Redesigning a minibinder for an AlpA-family transcriptional regulator

The target was an AlpA-family transcriptional regulator from the Rhizobium/Agrobacterium group, possibly one domain of a longer protein. The binder was a small helical protein of 94 residues.

Target sequence: MHKFDNPNALLTLEEVAEYVGCARSTVYRLVAEGELPRFFKIGKINFMRVATLRTFIEKREQSALAA

Starting binder sequence: SIELERLKRKIKKMLEALRKAKKTLKNGGLEPVESVLEEMFEIMQEMQDLLEENPDNEELKELYKVYVKVFIKNAKKFEKELKKYKKEHGLESQ

A model of the two together, with the target as the first chain:
């Protein structure tokens, strides 16, 4: 079972980059532009739940199809 | 505003830290720049919170645009240097 298949799994910034298929600097830019959700911290590490990322992507997809 | 002035002081300190950290980049020291960029990312998200609370603050909008431009430029530079480091040490990802 891959971590990306668990909606409650926490993704690091590197893992979000892997999920999306882009460079880490691109993840930073997309968050800055509102094209990805914001991260939250546990200790010093930024995390994003798989479910959060999926829901955001689905909303973006729906917006593009409705246009 | 008081929050905006505190933020400006944070940004000033962070840019000074970035300048110091970039000196290590010349010598192949990647960790200090990475650490500063992670803190810059946190400040960026703090600015996003403030913008949501103050959507009509034009000074904050302009500060955000400038800050993001500096942040992304340096994040791309770091990524380039990291890629060079990986090539030199046989760590290039597939």
């Amino acid at each position: 079972m891959h971590k990306f298949d668990n909606p409650n799994a926490l993704l690091t910034l590197e893992e979000v980059a892997e999920y999306v298929g882009c460079a880490r600097s691109t993840v930073y830019r997309l968050v800055a532009e509102g094209e990805l959700p914001r991260f939250f911290k546990i200790g010093k590490i930024n995390f994003m739940r798989v479910a959060t990322l999926r829901t955001f992507i689905e909303k973006r997809e729906q917006s593009a199809l409705a246009a | 505003s008081i929050e905006l002035e505190r933020l400006k002081r944070k940004i000033k300190k962070m840019l000074e830290a970035l300048r110091k950290a970039k000196k290590t980049l010349k010598n192949g020291g990647l960790e200090p720049v990475e650490s500063v960029l992670e803190e810059m990312f946190e400040i960026m998200q703090e600015m996003q919170d403030l913008l949501e609370e103050n959507p009509d603050n034009e000074e904050l909008k302009e500060l955000y645009k400038v800050y993001v431009k500096v942040f992304i430029k340096n994040a791309k530079k770091f990524e380039k240097e990291l890629k060079k480091y990986k090539k030199e040490h046989g760590l290039e990802s597939q």

The site combined a greasy patch with a charged rim. On the target, Leu13, Tyr28, Val31, Ala32 and Phe39 offered nonpolar surface, while Arg24, Arg29, Arg38 and Lys41 supplied positive charge; Ser25 and Asn46 were polar. The binder met this site with its second and third helices. Phe41 on helix 2 reached Leu13, Tyr28, Val31, Phe39 and Asn46 of the target, and Phe71, Ile72 and Ala75 on helix 3 lay against its Tyr28. Several binder acids faced the target's arginines.

The structures and the changes in binding described here were all computed; none was measured. Each design was compared with the best one so far, called the template.

The first replacement was Glu42Asn, on helix 2. Glu42 lay against the target's Lys41 and formed a salt bridge with it. The new design was predicted to bind better, so Asn42 was carried forward. Asn42 hydrogen-bonded to the target's Asn46 instead. A short, neutral amide probably suits this spot because it can pair with the amide of Asn46.

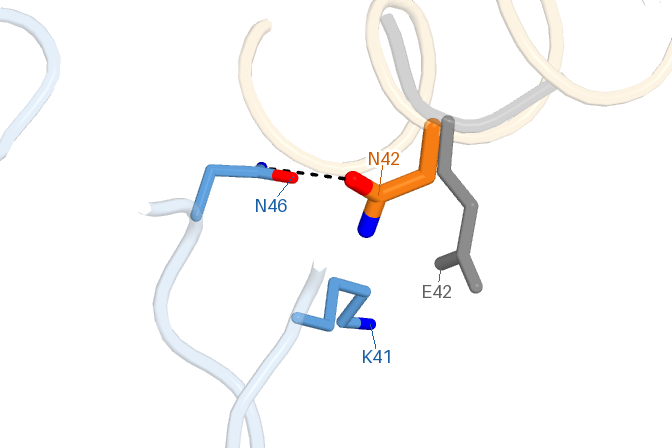
Glu42Asn beside target residues Lys41 and Asn46, with the old side chain in gray, the new one in orange and the target's residues in blue. These views use one predicted model apiece and draw its polar contacts as dashes; the description keeps to bonds found in a majority of the models.

Lys76Pro changed a helix 3 residue that came only marginally near the target's Ser25. This design was predicted to bind far worse, and the template stayed as it was. The modelled complex was too uncertain for its contacts to be read. Proline fits poorly inside a helix, which may be part of the reason.

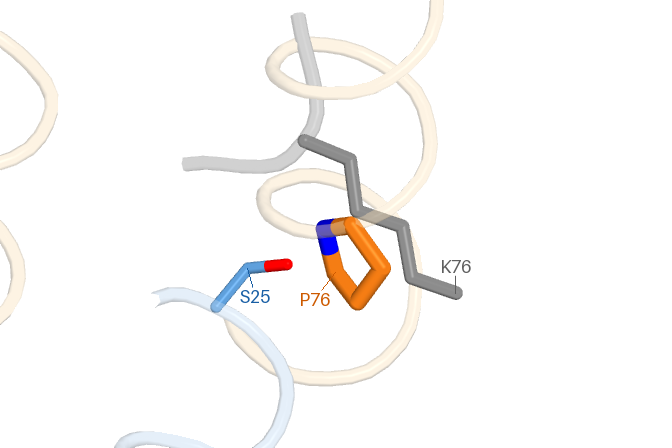
Lys76Pro near target residue Ser25.

Another design combined Glu38Asp, Tyr64His and Glu79Gln. In the template, Glu38 formed a salt bridge with the target's Arg24, the Tyr64 side chain hydrogen-bonded to the backbone of Ala32, and Glu79 hydrogen-bonded to Ser25. Predicted binding became far worse, and none of the three was kept. Asp38 retained the salt bridge and added a hydrogen bond to Tyr28, and Gln79 kept its bond to Ser25, but His64 held no lasting contact. Phe41 also lost Asn46, while Ile72 and Ala75 lost Tyr28. The missing Tyr64 contact may have contributed, though the three changes cannot be separated.

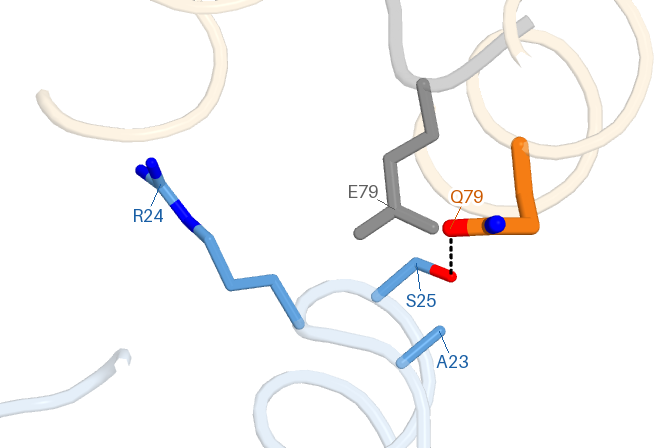
Glu79Gln near target residues Ala23, Arg24 and Ser25.

Lys76Ala returned to the position near Ser25, this time with a small side chain that is at home in a helix. The design was nevertheless predicted to bind far worse, and Lys76 stayed. Ala76 only grazed the target's Arg29. Elsewhere, Phe41 lost Asn46, Met44 lost Val31 and Gln48 lost its hydrogen bond to the backbone of Val31, while Glu38 gained Tyr28 and both Phe71 and Ile72 gained Ala32. Lys76's own slight contact does not explain so large a drop.

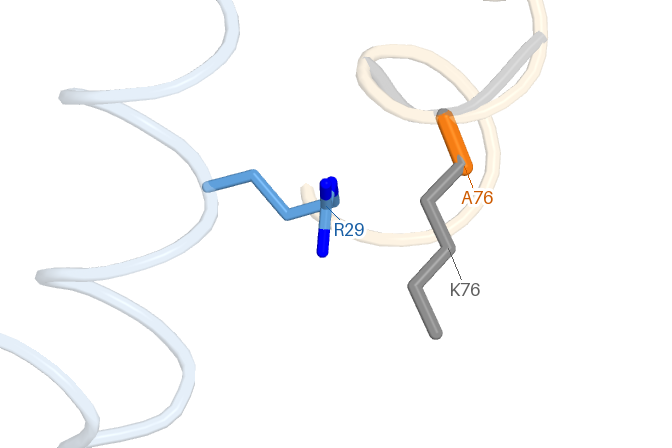
Lys76Ala near target residue Arg29, with the old binder laid onto the new pose.

Gln48Phe altered a helix 2 residue whose side chain hydrogen-bonded to the backbone of the target's Val31 and rested on Arg38. The outcome was a far worse predicted binder, so Gln48 remained. Phe48 still touched Arg38 but had no hydrogen bond, and nearby Met44 lost Val31 and Gln45 lost Phe39. Farther away, Glu79 lost Ser25. The stiff, bulky ring may have disturbed its neighbors.

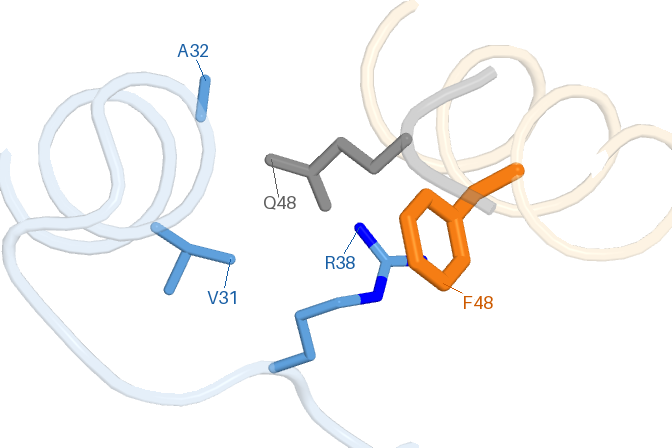
Gln48Phe near target residues Val31, Ala32 and Arg38.

Gln48Trp, Val68Thr and Ile72Tyr were then made together. Gln48 had the contacts just described, Val68 touched the target's Ala32, and Ile72 lay against Tyr28 and Arg29. Together they were predicted to make binding far worse, and all three were dropped. Trp48 covered Val31, Ala32 and Arg38, and Tyr72 kept both of its partners, but Thr68 lost Ala32. Met44 lost Val31 and Ala32, and Glu38 lost its salt bridge with Arg24. Trp48 may have displaced Met44 by its size, but the design does not isolate that effect.

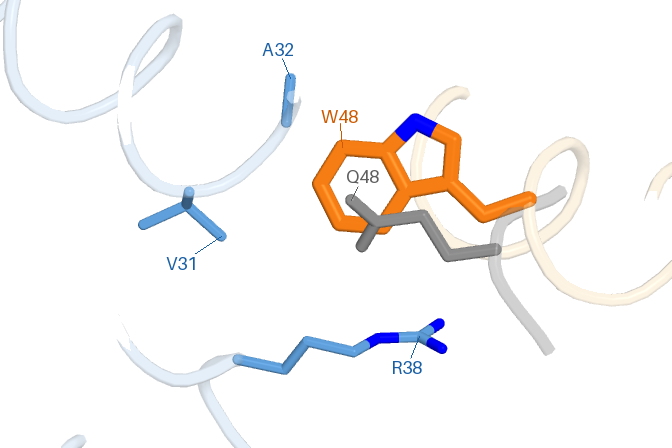
Gln48Trp near target residues Val31, Ala32 and Arg38.

The next set was Gln45Asp, Tyr64Phe and Glu79Asp. Gln45 touched the target's Phe39 and hydrogen-bonded to its backbone, Tyr64 bonded to the backbone of Ala32, and Glu79 bonded to Ser25. Here too, binding was predicted to be far worse, and the template was unchanged. Asp45 formed a salt bridge with Arg38, and Asp79 formed one with Arg29 while hydrogen-bonding to Ser25 and Thr26. Phe64, however, made no lasting contact, and Phe41 lost Leu13. Phenylalanine lacks the hydroxyl of tyrosine, so the lost bond to Ala32 may have mattered; the new salt bridges evidently did not compensate.

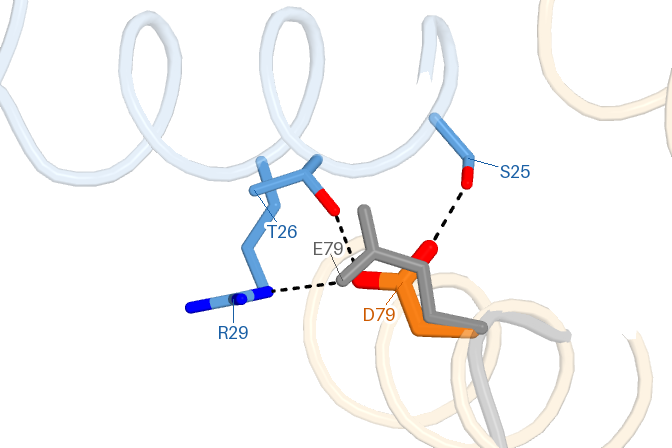
Glu79Asp near target residues Ser25, Thr26 and Arg29, with the old binder laid onto the new pose.

Ile43Thr was a replacement on helix 2 at a residue with no lasting target contact. Predicted binding was about the same, and Ile43 was retained. Thr43 did not reach the target either, which probably explains the small effect, although Glu34 lost its salt bridge with Arg24 in this model.

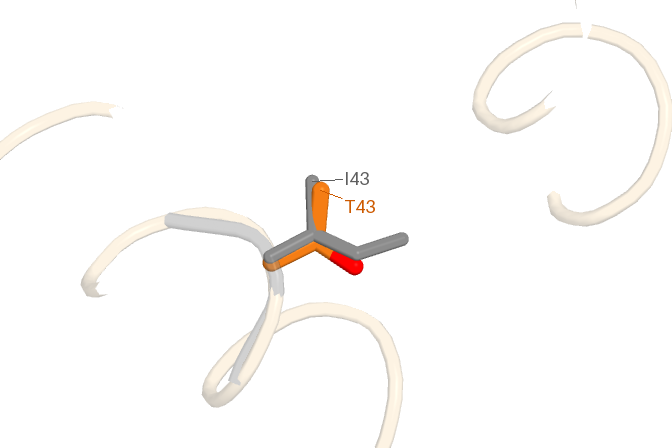
Ile43Thr, with no target residue close enough to be drawn.

Asp49Arg reversed the charge of a helix 2 residue that formed a salt bridge with the target's Arg38. This design was predicted to bind better, and Arg49 joined Asn42 in the template. Arg49 sat near Arg38, a pairing of like charges that would normally repel, while Gln45 gained contact with Arg38. The contacts do not explain the gain.

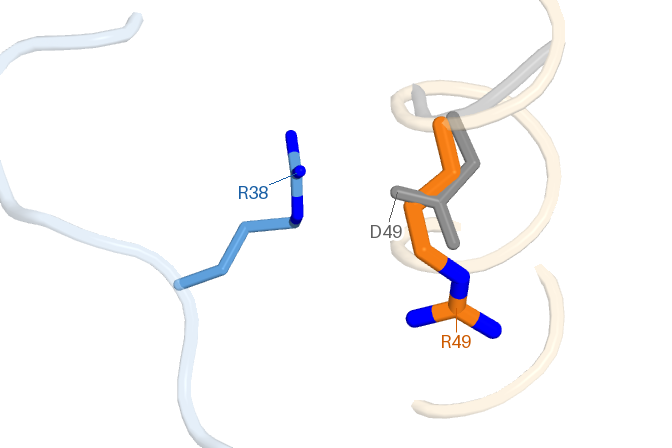
Asp49Arg near target residue Arg38.

Glu79Gln was now tried alone. In the updated template, Glu79 rested against the target's Arg24 and Ser25 and hydrogen-bonded to both backbones and to the Ser25 side chain. Predicted binding hardly moved, so the template kept Glu79. Gln79 shifted to Ala23, and Glu38 gained contact with Leu13. A negative charge at position 79 was probably not essential in this setting.

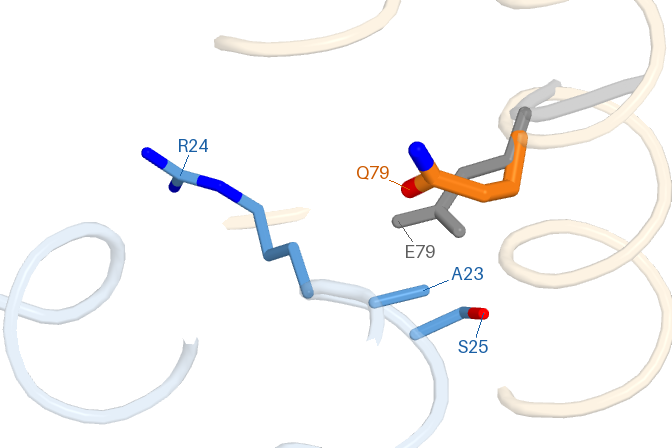
Glu79Gln near target residues Ala23, Arg24 and Ser25.

Tyr64Leu, Ala75Asp and Glu79Arg came as a group. Tyr64 bonded to the backbone of Ala32, Ala75 lay against the target's Ser25 and Tyr28, and Glu79 held Arg24 and Ser25. The combination was predicted to bind worse and was not adopted. Leu64 touched Ala32 without a hydrogen bond. Asp75 gained a salt bridge with Arg24 and a hydrogen bond to Tyr28, but Arg79 sat beside Arg24, and Phe41 lost Val31. Repulsion between Arg79 and Arg24 may have contributed.

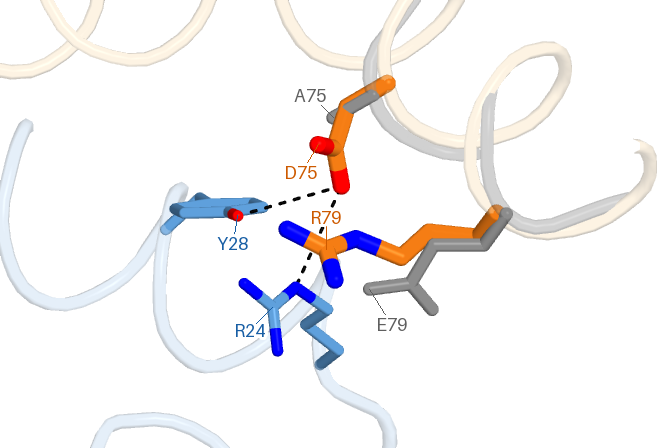
Glu79Arg and Ala75Asp near target residues Arg24 and Tyr28, with the old binder laid onto the new pose.

Phe71Asp replaced an aromatic residue on helix 3 that lay against the target's Tyr28. The prediction was worse binding, and Phe71 stayed. Asp71 hydrogen-bonded to Tyr28 and still touched it, and Glu38 gained a bond to Asn46. Ala75, however, lost Tyr28, and Glu34 lost Arg24. A small charged group probably covers an aromatic ring less well than another ring does.

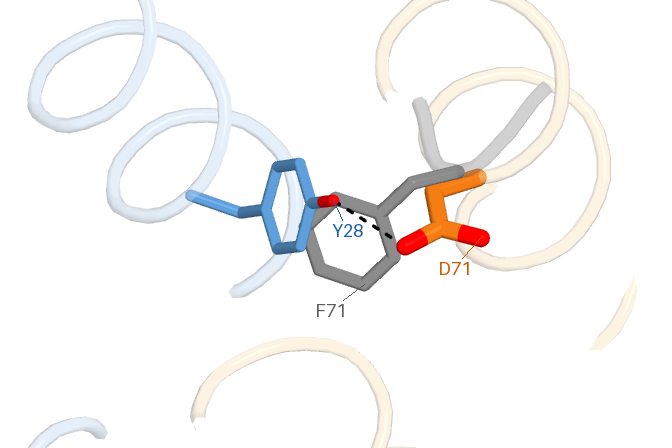
Phe71Asp near target residue Tyr28.

Met44Ile, Glu52Trp and Phe71Trp were introduced together. Met44 touched the target's Val31 and Ala32, Glu52 formed a salt bridge with Arg38, and Phe71 lay against Tyr28. This design was predicted to bind far worse and was set aside. Its modelled arrangement was too uncertain to show which contacts survived. Tryptophan cannot replace the charge of Glu52, but the blame cannot be assigned to any one change.

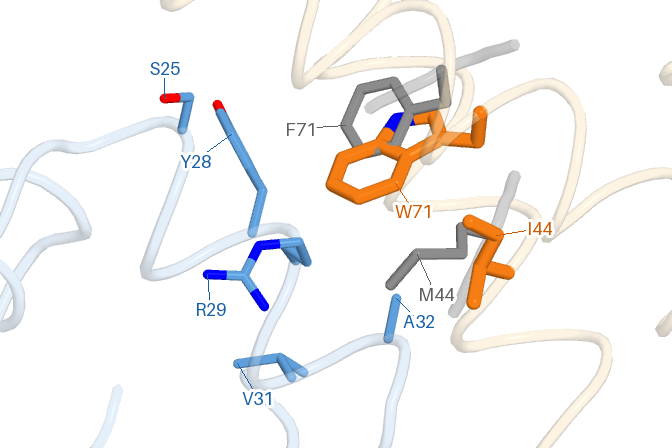
Met44Ile and Phe71Trp near target residues Ser25, Tyr28, Arg29, Val31 and Ala32.

Glu38Val, Gln45Leu and Lys76Phe formed another trio. Glu38 held Arg24 by a salt bridge, Gln45 touched Arg38 and Phe39 and bonded to the backbone of Phe39, and Lys76 was only marginally near Ser25. Worse binding was predicted, and the template did not change. Val38 merely brushed Tyr28, and Leu45 kept Arg38 but lost Phe39. Phe76 gained Ser25 and Arg29, and Glu79 gained a salt bridge with Arg24. Leucine cannot hydrogen-bond through its side chain, which may be one cost.

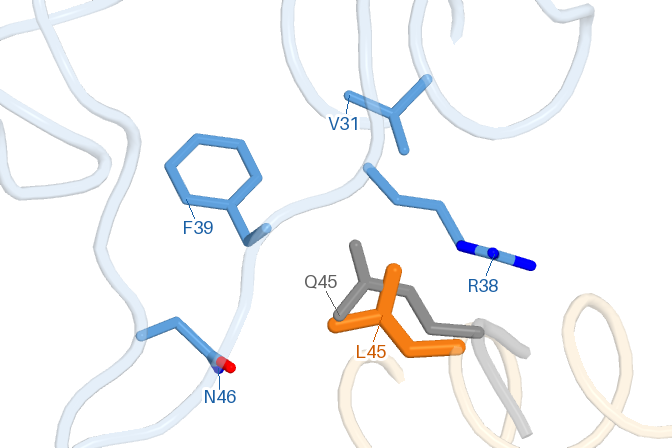
Gln45Leu near target residues Val31, Arg38, Phe39 and Asn46.

Gln48Met was tested alone, against a Gln48 that bonded to the backbone of Val31 and rested on Arg38. Predicted binding was about the same, and Gln48 was kept. Met48 touched Val31 and Arg38, and Gln45 gained a hydrogen bond to Asn46. The flexible nonpolar chain probably offset the lost hydrogen bond with contact of its own.

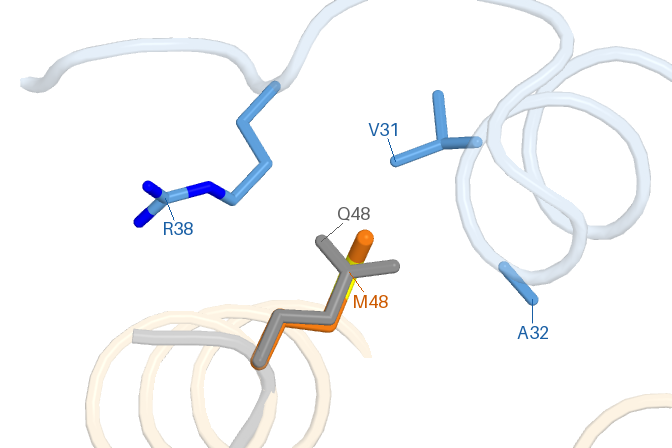
Gln48Met near target residues Val31, Ala32 and Arg38.

Glu34Ala, Tyr64Leu and Ile72Asp were combined next. Glu34 formed a salt bridge with the target's Arg24 while lying near its Glu14, Tyr64 bonded to the backbone of Ala32, and Ile72 covered Tyr28 and Arg29. This design was predicted to bind far worse, and the template remained in place. No reliable contacts could be read from the model. Alanine cannot form Glu34's salt bridge, which may have contributed, but the three effects are inseparable.

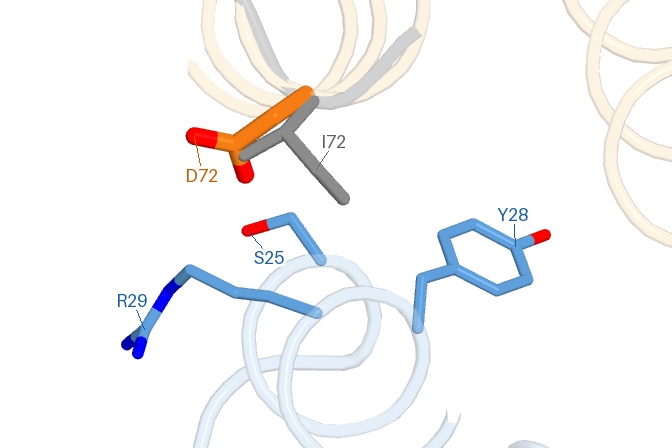
Ile72Asp near target residues Ser25, Tyr28 and Arg29.

Glu38Gln, Gln48Leu and Glu52Asp were also made as a set. Glu38 held Arg24, Gln48 bonded to the backbone of Val31 and touched Arg38, and Glu52 formed a salt bridge with Arg38. The set was predicted to bind better, and all three replacements entered the template. Gln38 only skimmed Tyr28, Leu48 rested on Arg38, and Asp52 preserved the salt bridge. Gln45 gained a bond to Asn46 but lost Arg38, while Glu79 gained a salt bridge with Arg24. Glu34 no longer crowded Glu14, nor Arg49 Arg38; less repulsion may have helped, but no single replacement can be credited.

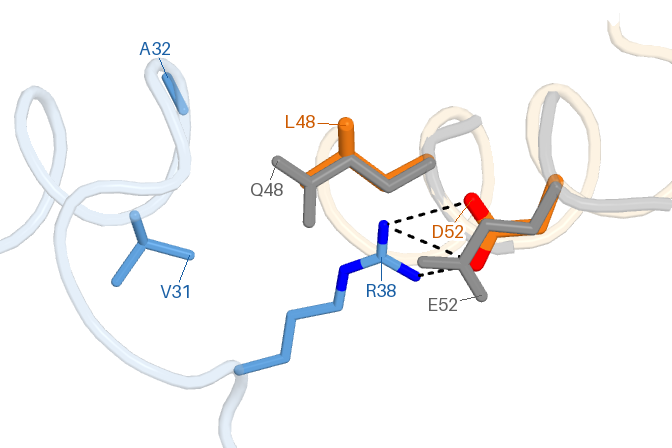
Gln48Leu and Glu52Asp near target residues Val31, Ala32 and Arg38.

Phe41Leu, Tyr64Phe and Lys76Ala were tried on this new template. Phe41 touched Leu13, Tyr28, Val31, Phe39 and Asn46, Tyr64 bonded to the backbone of Ala32, and Lys76 sat near the like-charged Arg29. Predicted binding was worse, and all three were rejected. Leu41 kept only Tyr28 and Asn46, Phe64 touched Ala32 without a hydrogen bond, and Ala76 just met Ser25. Glu79 gained bonds to Arg24 and Ser25, but Gln45 lost Asn46. Leucine's smaller, nonaromatic side chain may fill the pocket less fully.

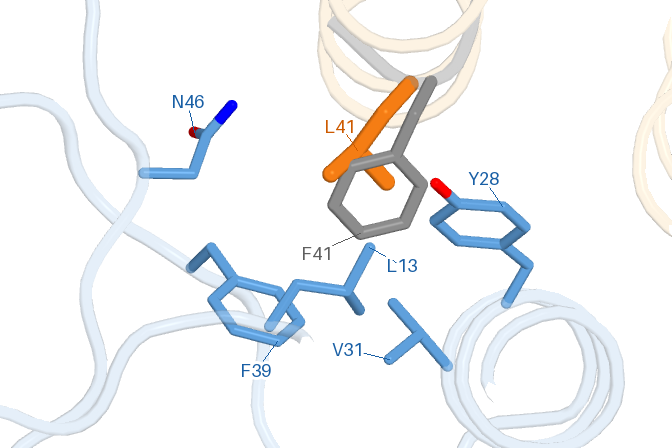
Phe41Leu near target residues Leu13, Tyr28, Val31, Phe39 and Asn46.

Asn42Leu replaced the asparagine that touched Lys41 and hydrogen-bonded to Asn46. It was predicted to bind far worse, so Asn42 stayed. Leu42 still lay against Lys41 but had no bond to Asn46, and neighboring Phe41 lost Leu13. A nonpolar side chain cannot answer the polar Asn46, a likely part of the loss.

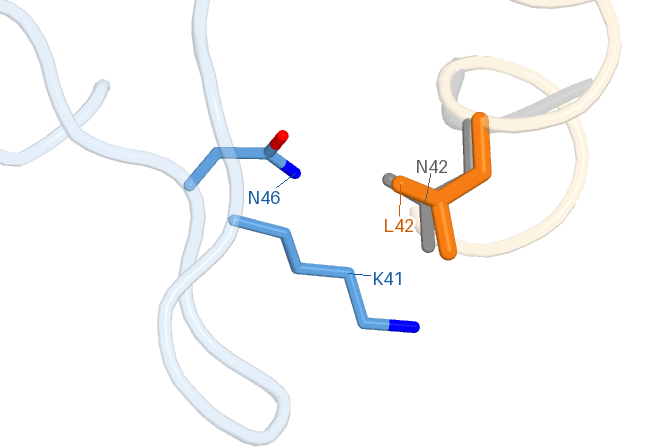
Asn42Leu near target residues Lys41 and Asn46.

The best design overall therefore carried Glu42Asn, Asp49Arg, Glu38Gln, Gln48Leu and Glu52Asp. It was predicted to bind far better than the starting design, though whether it really binds is unknown.

Final binder sequence: SIELERLKRKIKKMLEALRKAKKTLKNGGLEPVESVLQEMFNIMQEMLRLLDENPDNEELKELYKVYVKVFIKNAKKFEKELKKYKKEHGLESQ

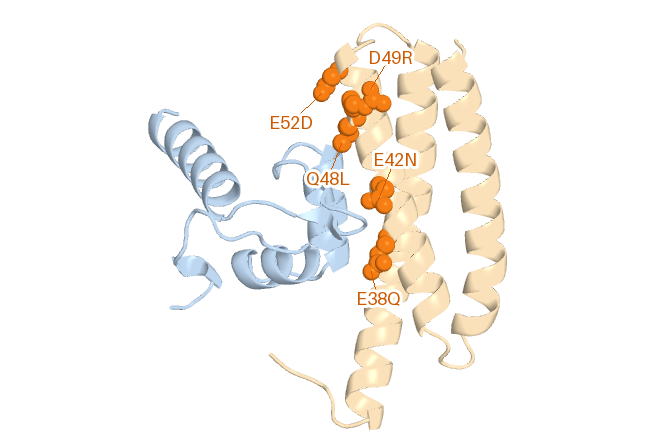
The whole final complex, with the target in pale blue, the binder in pale orange and the side chains that differ from the start as orange spheres.

For this target, the predictions favor a binder with an aromatic core and selective polar contacts around it. Phe71 is the better supported anchor, since aspartate alone weakened predicted binding there; Phe41 has the broadest contacts, but its replacement was tested only in a group. Position 42 favors a small polar side chain that can reach the target's Asn46, and leucine should be avoided. Position 48 tolerates methionine and accepted leucine within a favorable set, whereas phenylalanine was strongly disfavored.

An acid at 52 facing Arg38 is a reasonable choice, as is Tyr64 bonding to the backbone of Ala32, but neither was tested alone. Lys76 should be kept even though its contacts do not show why. Charge needs case-by-case judgment: arginine at 49 was favored despite lying near Arg38, glutamine at 79 changed little, and the salt bridge from position 38 was dispensable in one favorable combination. A new salt bridge is therefore no guarantee of better predicted binding, especially if it disturbs the contacts around Phe41 and Tyr64.